Nanobody swaps against a Neisseria factor H binding protein-like domain

The binder covers a stretch of beta strands and the loops beside them, on a surface that mixes hydrophobic side chains, glycines and some acidic residues. The target is the factor H binding protein-like C-terminal domain-containing protein of Neisseria weixii, possibly just one domain of it. All structures and binding effects here are model predictions, not experimental findings.

Target: MSGSFQYKGVALSSNGQGVFNYHVDFAQKTGSGEITGLKEHGHITLHKAVITDKLDSTLFQGITSKPMAGIEGKATGSNLDCNPVYRLGFFGPKAEEIAGHIEVRNQDPIHKHTYTTHPIGFSGLRQ

Starting nanobody: QVQLVESGGGLVQAGDSLRLSCAASGRTDILHALGWFRQAPGKERERVASILLLSGYTDYADSVKGRFTISRDNAKRTLYLQMNTLKPEDTAVYYCAALDAFFRKYWGQGTQVTVSS

The two are predicted to dock like this:
Amino acid sequence: MSGSFQYKGVALSSNGQGVFNYHVDFAQKTGSGEITGLKEHGHITLHKAVITDKLDSTLFQGITSKPMAGIEGKATGSNLDCNPVYRLGFFGPKAEEIAGHIEVRNQDPIHKHTYTTHPIGFSGLRQ
Amino acid sequence: QVQLVESGGGLVQAGDSLRLSCAASGRTDILHALGWFRQAPGKERERVASILLLSGYTDYADSVKGRFTISRDNAKRTLYLQMNTLKPEDTAVYYCAALDAFFRKYWGQGTQVTVSS
Repeated sequence: MSGSFQYKGVALSSNGQGVFNYHVDFAQKTGSGEITGLKEHGHITLHKAVITDKLDSTLFQGITSKPMAGIEGKATGSNLDCNPVYRLGFFGPKAEEIAGHIEVRNQDPIHKHTYTTHPIGFSGLRQ
Repeated sequence: QVQLVESGGGLVQAGDSLRLSCAASGRTDILHALGWFRQAPGKERERVASILLLSGYTDYADSVKGRFTISRDNAKRTLYLQMNTLKPEDTAVYYCAALDAFFRKYWGQGTQVTVSS
């Protein structure tokens, strides 16, 4: 893949639905974006991060075939004071869809179930 | 919570066709992906087919390409697996699976498919 693309879609939290916007530059191998409209979080910034082929393949639980690549970066917003990481993967032969989440942890980081307590999920289609 | 119930399994002969159904209930509005998995005796559970609900992108294991078709009926909240040209190696318990927007996975209880020579 080469070129730059916008991805748009929705974000979900336990309390509502917001708007997901993400920009990917495949030439520079970077992405950044935002989530708006989630009442408890205000404007969420998905900070610029690099595309990697080292993303944990279990992120999507094996539902799809291997993701082509992914991004792991920092998210900031209201009630996200623990410096949460966002993670996303690219899906489809031409990266037509992205999907991922922000995992907010309230408990001991070694308890795998704590990362699903306060999730923010998002997905989007290439424009 | 999402509940998944499979049906349509049975005993068939090699070369036959069979259609599996999976009825979904509960919070199906937050689902990101649906899929079919299978587990043969003594083997690990493997992905058979999947569909992404936003784009409609489908994907298949190499062993079933051209023979199996995944589809869904949004109005009935039902996922299907059409299995044509069945082979004895397709014998397995078939499971419906869902992935929600928070990347939590849900499983049905499974339906047995047995293909005799």

Numbering runs sequentially along each chain, without an antibody scheme. Each mutant is built on, and compared with, the best design so far: the incumbent.

1. With Y57S/K105M, the incumbent is predicted to be roughly matched. In CDR2, Tyr57 lies against target Gly92 and Pro93, which serine hardly reaches. In CDR3, methionine keeps Lys105's contact with target Gln61 and Ile63 but lacks its hydrogen bond to the Gln61 backbone. Binder Ala33 also meets Ile63. Gains and losses may cancel, and the starting design stays.

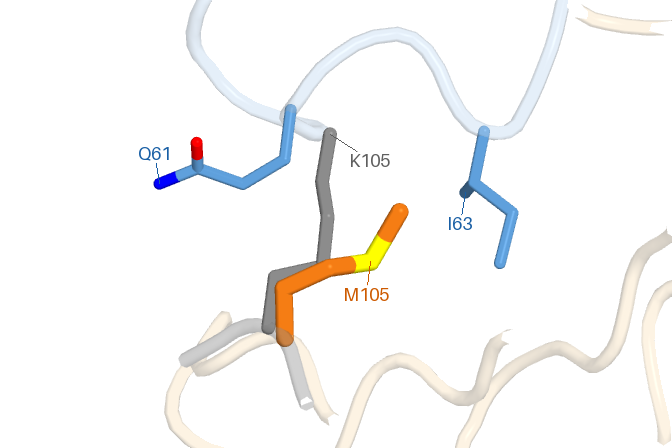
K105M beside target Gln61 and Ile63, with the old side chain gray, the new one orange and target residues blue. In every panel, a dashed line is a polar contact in that particular model; some don't hold up in repeat predictions, and the text doesn't count them.

2. With L52D in place, the modelled binder falls far below the incumbent. Leu52 in CDR2 rests against target Thr64, Phe91 and Glu97, whereas the mutant cannot be placed reliably. The likely problem is a carboxylate pushed against an aromatic ring and another acid.

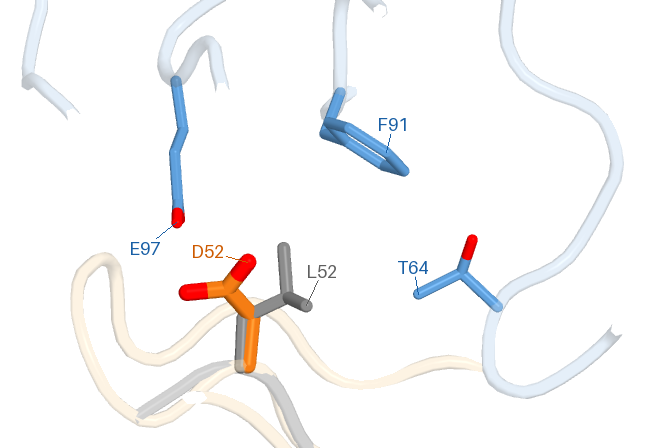
L52D laid onto the earlier design's pose, with target Thr64, Phe91 and Glu97.

3. Modelling suggests that R104N leaves affinity about where it was. Neither arginine nor asparagine at this CDR3 position keeps steady contact with the target, which probably explains the indifference. The incumbent stays.

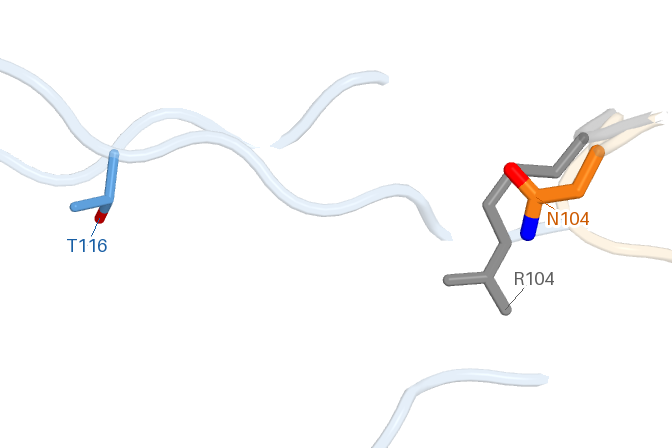
R104N with target Thr116.

4. For S50V/Y57D, predicted binding strength shrinks sharply. Valine still touches target Ile63 but has no hydroxyl to replace the hydrogen bond from CDR2's Ser50 to that residue's backbone. Asp57 trades the ring contact with Gly92 and Pro93 for a like charge near target Glu96. Framework Arg47 also loses target Ser65. Either swap could be costly.

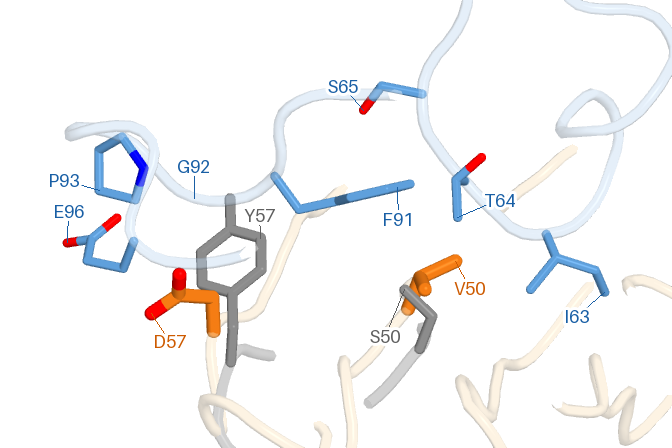
S50V/Y57D with target Ile63, Gly92, Pro93 and Glu96.

5. A101L/F103L/K105M is predicted to perform better than the incumbent, and replaces it. All three swaps are in CDR3. Ala101 only grazes the target, while leucine settles against target Leu12. Leu103 keeps phenylalanine's contacts with Leu59, Phe60 and His101, gives up Ala99 and Gly100, and forms a backbone hydrogen bond to Gln61. Met105 and Ala33 behave as in mutant 1. A better hydrophobic fit is plausible, but no single swap can take the credit.

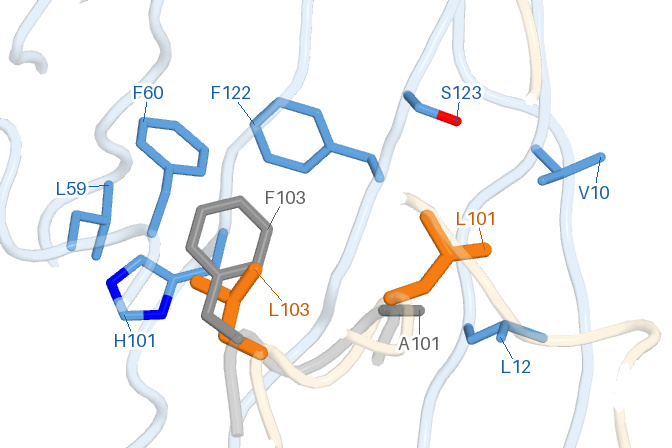
A101L and F103L with target Leu12, Leu59, Phe60 and His101.

6. Next is L54H/L99D/L101S, which appears in the model to impair binding severely. Leu54 in CDR2 covers target Glu97 and Ser123 to Leu125. In CDR3, Leu99 covers Phe60, Gln61 and Ile63, and Leu101 covers Leu12. With all three made polar, no dependable binding mode emerges, presumably because so much hydrophobic contact goes at once.

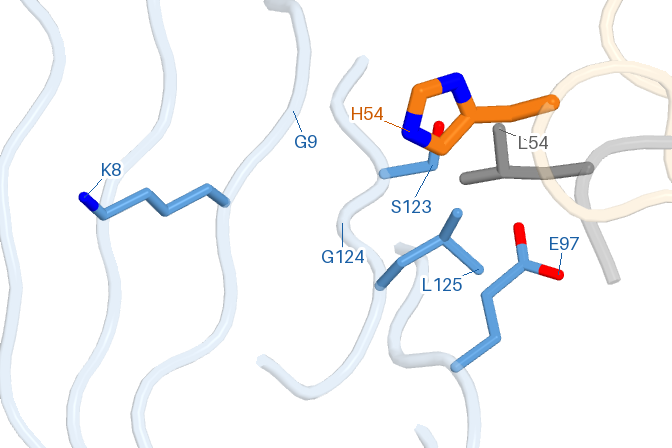
L54H with target Glu97, Ser123, Gly124 and Leu125.

7. If I30M/L54K/S55W goes ahead, the incumbent is expected to remain the better binder. Met30 in CDR1 touches target Leu12, as isoleucine does. Lys54 only skims Glu97 and Ser123, leaving Leu54's patch largely uncovered. Trp55 reaches Gly92, Pro93 and Glu96 but gives up serine's hydrogen bonds to Glu97, which binder Leu52 also stops touching. New contacts from binder His32 and Arg47 apparently do not compensate.

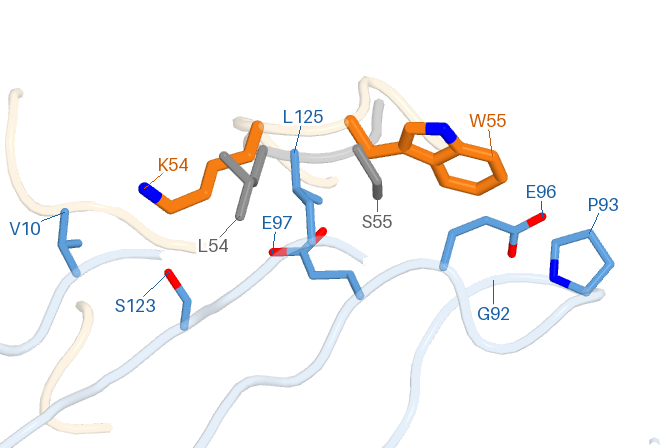
L54K and S55W with target Pro93, Glu96, Glu97 and Ser123.

8. With Y57S alone, the binder is predicted to underperform the incumbent. Contact with target Gly92 and Pro93 fades, and binder Leu103 loses target Leu59. Glycine and proline offer a good resting place for an aromatic ring, so its removal probably matters. The tie in mutant 1 may reflect an offset from K105M or the different CDR3.

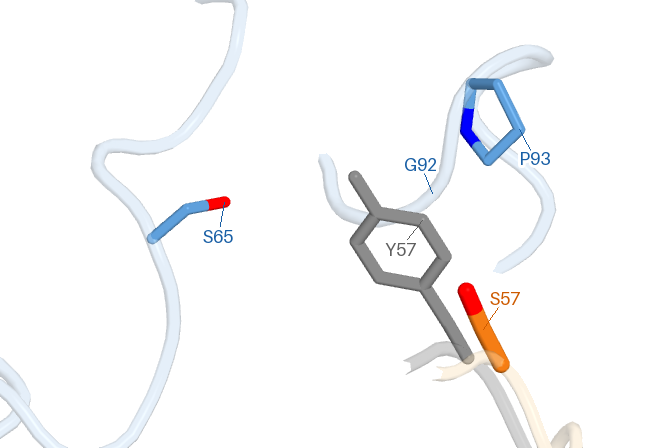
Y57S with target Ser65, Gly92 and Pro93.

9. Upon S50K, the model shows a large loss of affinity. The hydrogen bond to the target's Ile63 backbone disappears, and lysine merely brushes Gln61 and Phe91. Binder Ala33 and Leu99 both lose Ile63, and Leu99 loses Gln61 too. A long, charged side chain seems to unsettle a spot that suits a small hydroxyl.

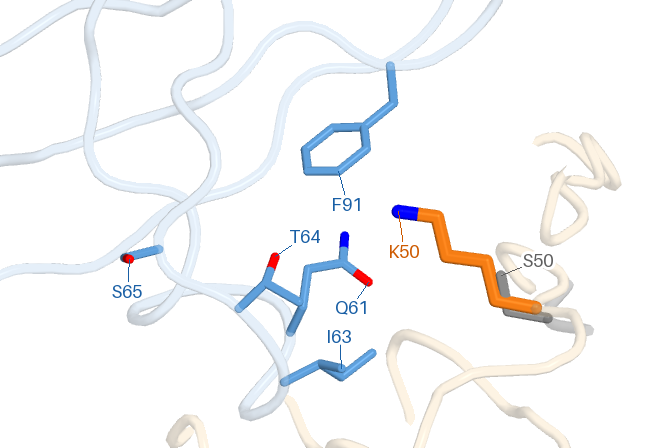
S50K with target Gln61, Ile63 and Phe91.

10. For L54M/D59R, computed binding strength drops steeply. These CDR2 swaps replace the leucine lying on target Glu97 and Ser123 to Leu125, and the aspartate touching Ser65. The resulting complex is too uncertain to read. Methionine is the milder change, so the larger, oppositely charged arginine is a suspect, but neither is tested alone.

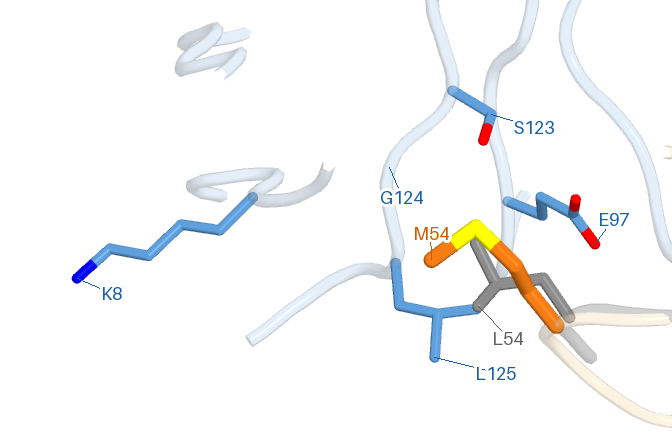
L54M with target Glu97, Ser123, Gly124 and Leu125.

11. L52K/L54W/D59N is predicted to perform far worse than the incumbent. It puts a charge where Leu52 meets target Phe91, a bulky ring where Leu54 meets Leu125, and an amide at the Ser65 contact. No trustworthy pose results, so the blame cannot be divided. Having Glu97 nearby as a possible partner for lysine does not rescue the combination.

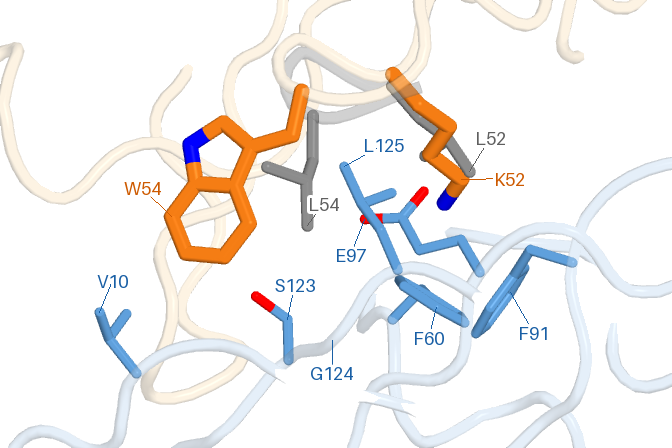
L52K and L54W with target Phe91, Glu97 and Leu125.

12. Here the model takes L52R/A97F, and binding appears to weaken. Arg52 keeps target Phe91 and forms a salt bridge with Glu97, but loses Thr64. In CDR3, binder Ala97 hardly touches Ile63, while phenylalanine reaches Gln61 and Gly62. Meanwhile, binder His32 loses Ala99, Leu99 loses Gln61, and Ser55 loses its backbone hydrogen bond to Glu97. The added bulk may displace more than the salt bridge repays.

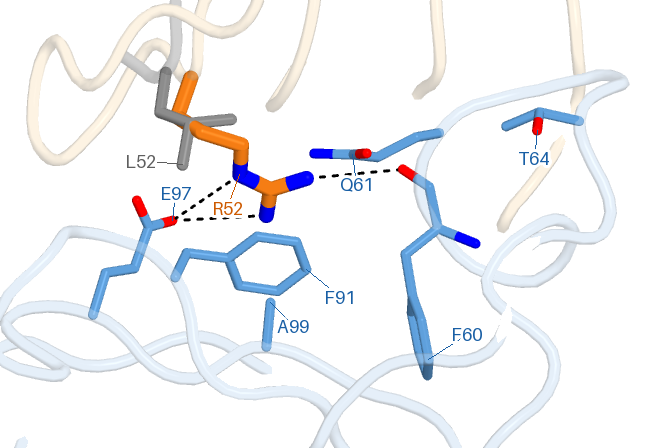
L52R with target Thr64, Phe91 and Glu97.

13. With H32L, the incumbent is predicted to be outperformed, and this mutant takes over. Both side chains at this CDR1 position touch target Ala99, so the contacts alone do not explain the gain. Leucine may simply be easier to bury than a polar imidazole beside Ala99 and nearby Phe60.

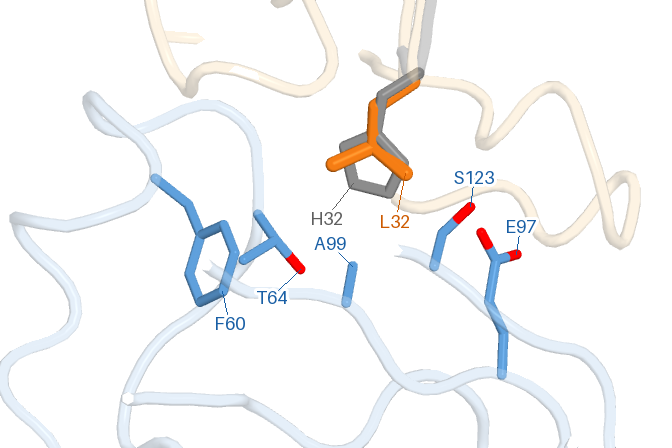
H32L with target Phe60, Glu97 and Ala99.

14. With L52M/M105K in place, the modelled binder outbinds the incumbent and replaces it. Leu52 by now touches only target Phe91 and Glu97; flexible, uncharged methionine also reaches Thr64. The restored Lys105 lies against Gln61 and Ile63, as methionine does. Binder Ser50 shifts from Ile63 to Thr64, giving up its Ile63 hydrogen bond, and Arg47 also leaves Ile63. A better fit at 52 is plausible, though the swaps are not separated.

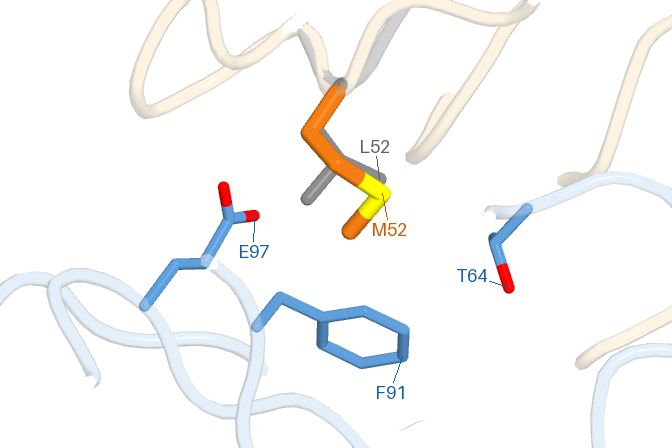
L52M with target Thr64, Phe91 and Glu97.

15. Modelling suggests that S55Y roughly retains affinity. Tyrosine keeps the backbone hydrogen bond to target Glu97 but loses serine's side-chain bond. In exchange, it hydrogen bonds to Glu96 and leans on Glu96 and Leu125. The trade looks even, and Ser55 stays.

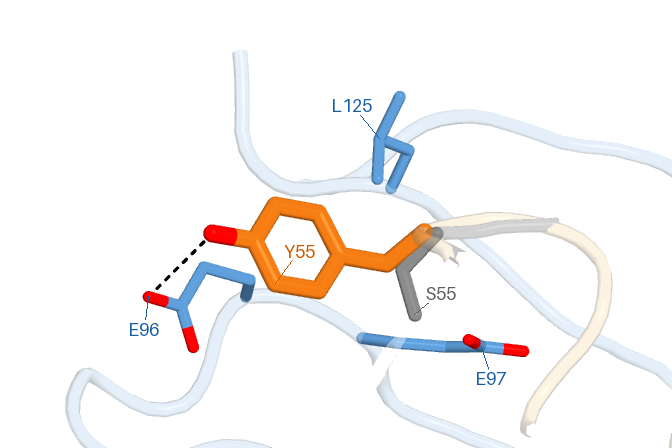
S55Y with target Glu96, Glu97 and Leu125.

The best design overall is mutant 14, which differs from the start by H32L/L52M/A101L/F103L. It is predicted to bind far better than the starting nanobody, and its interface is modelled with confidence.

Final nanobody: QVQLVESGGGLVQAGDSLRLSCAASGRTDILLALGWFRQAPGKERERVASIMLLSGYTDYADSVKGRFTISRDNAKRTLYLQMNTLKPEDTAVYYCAALDLFLRKYWGQGTQVTVSS

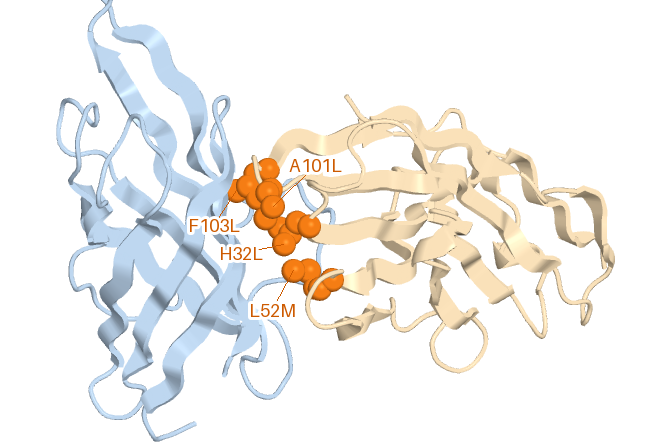
The final complex, with the target pale blue, the binder pale orange and side chains that differ from the start as orange spheres.

So what does this target want? The predictions favor medium-sized hydrophobic side chains across its strands and the loop from Leu59 to Ser65. Binder Leu32 meets target Phe60 and Ala99, Met52 meets Thr64, Phe91 and Glu97, and Leu54 reaches Leu125. In CDR3, Leu99 and Leu103 flank target Phe60, while Leu101 and Phe102 join CDR1's Ile30 around target Leu12. Of these, only Leu32 is a gain isolated by a single swap.

The predictions also favor a ring at binder 57 over target Gly92 and Pro93, and a small hydroxyl at 50, which ends up bonded to the Ser65 backbone. Position 55 accepts serine or tyrosine, each hydrogen bonding to a target glutamate, and 104 and 105 look fairly tolerant.

Avoid charge at 52, lysine at 50 and, on weaker evidence, an acid at 57 beside target Glu96. Leu54 and Asp59 are best left alone too, although every mutant that changes them carries other swaps.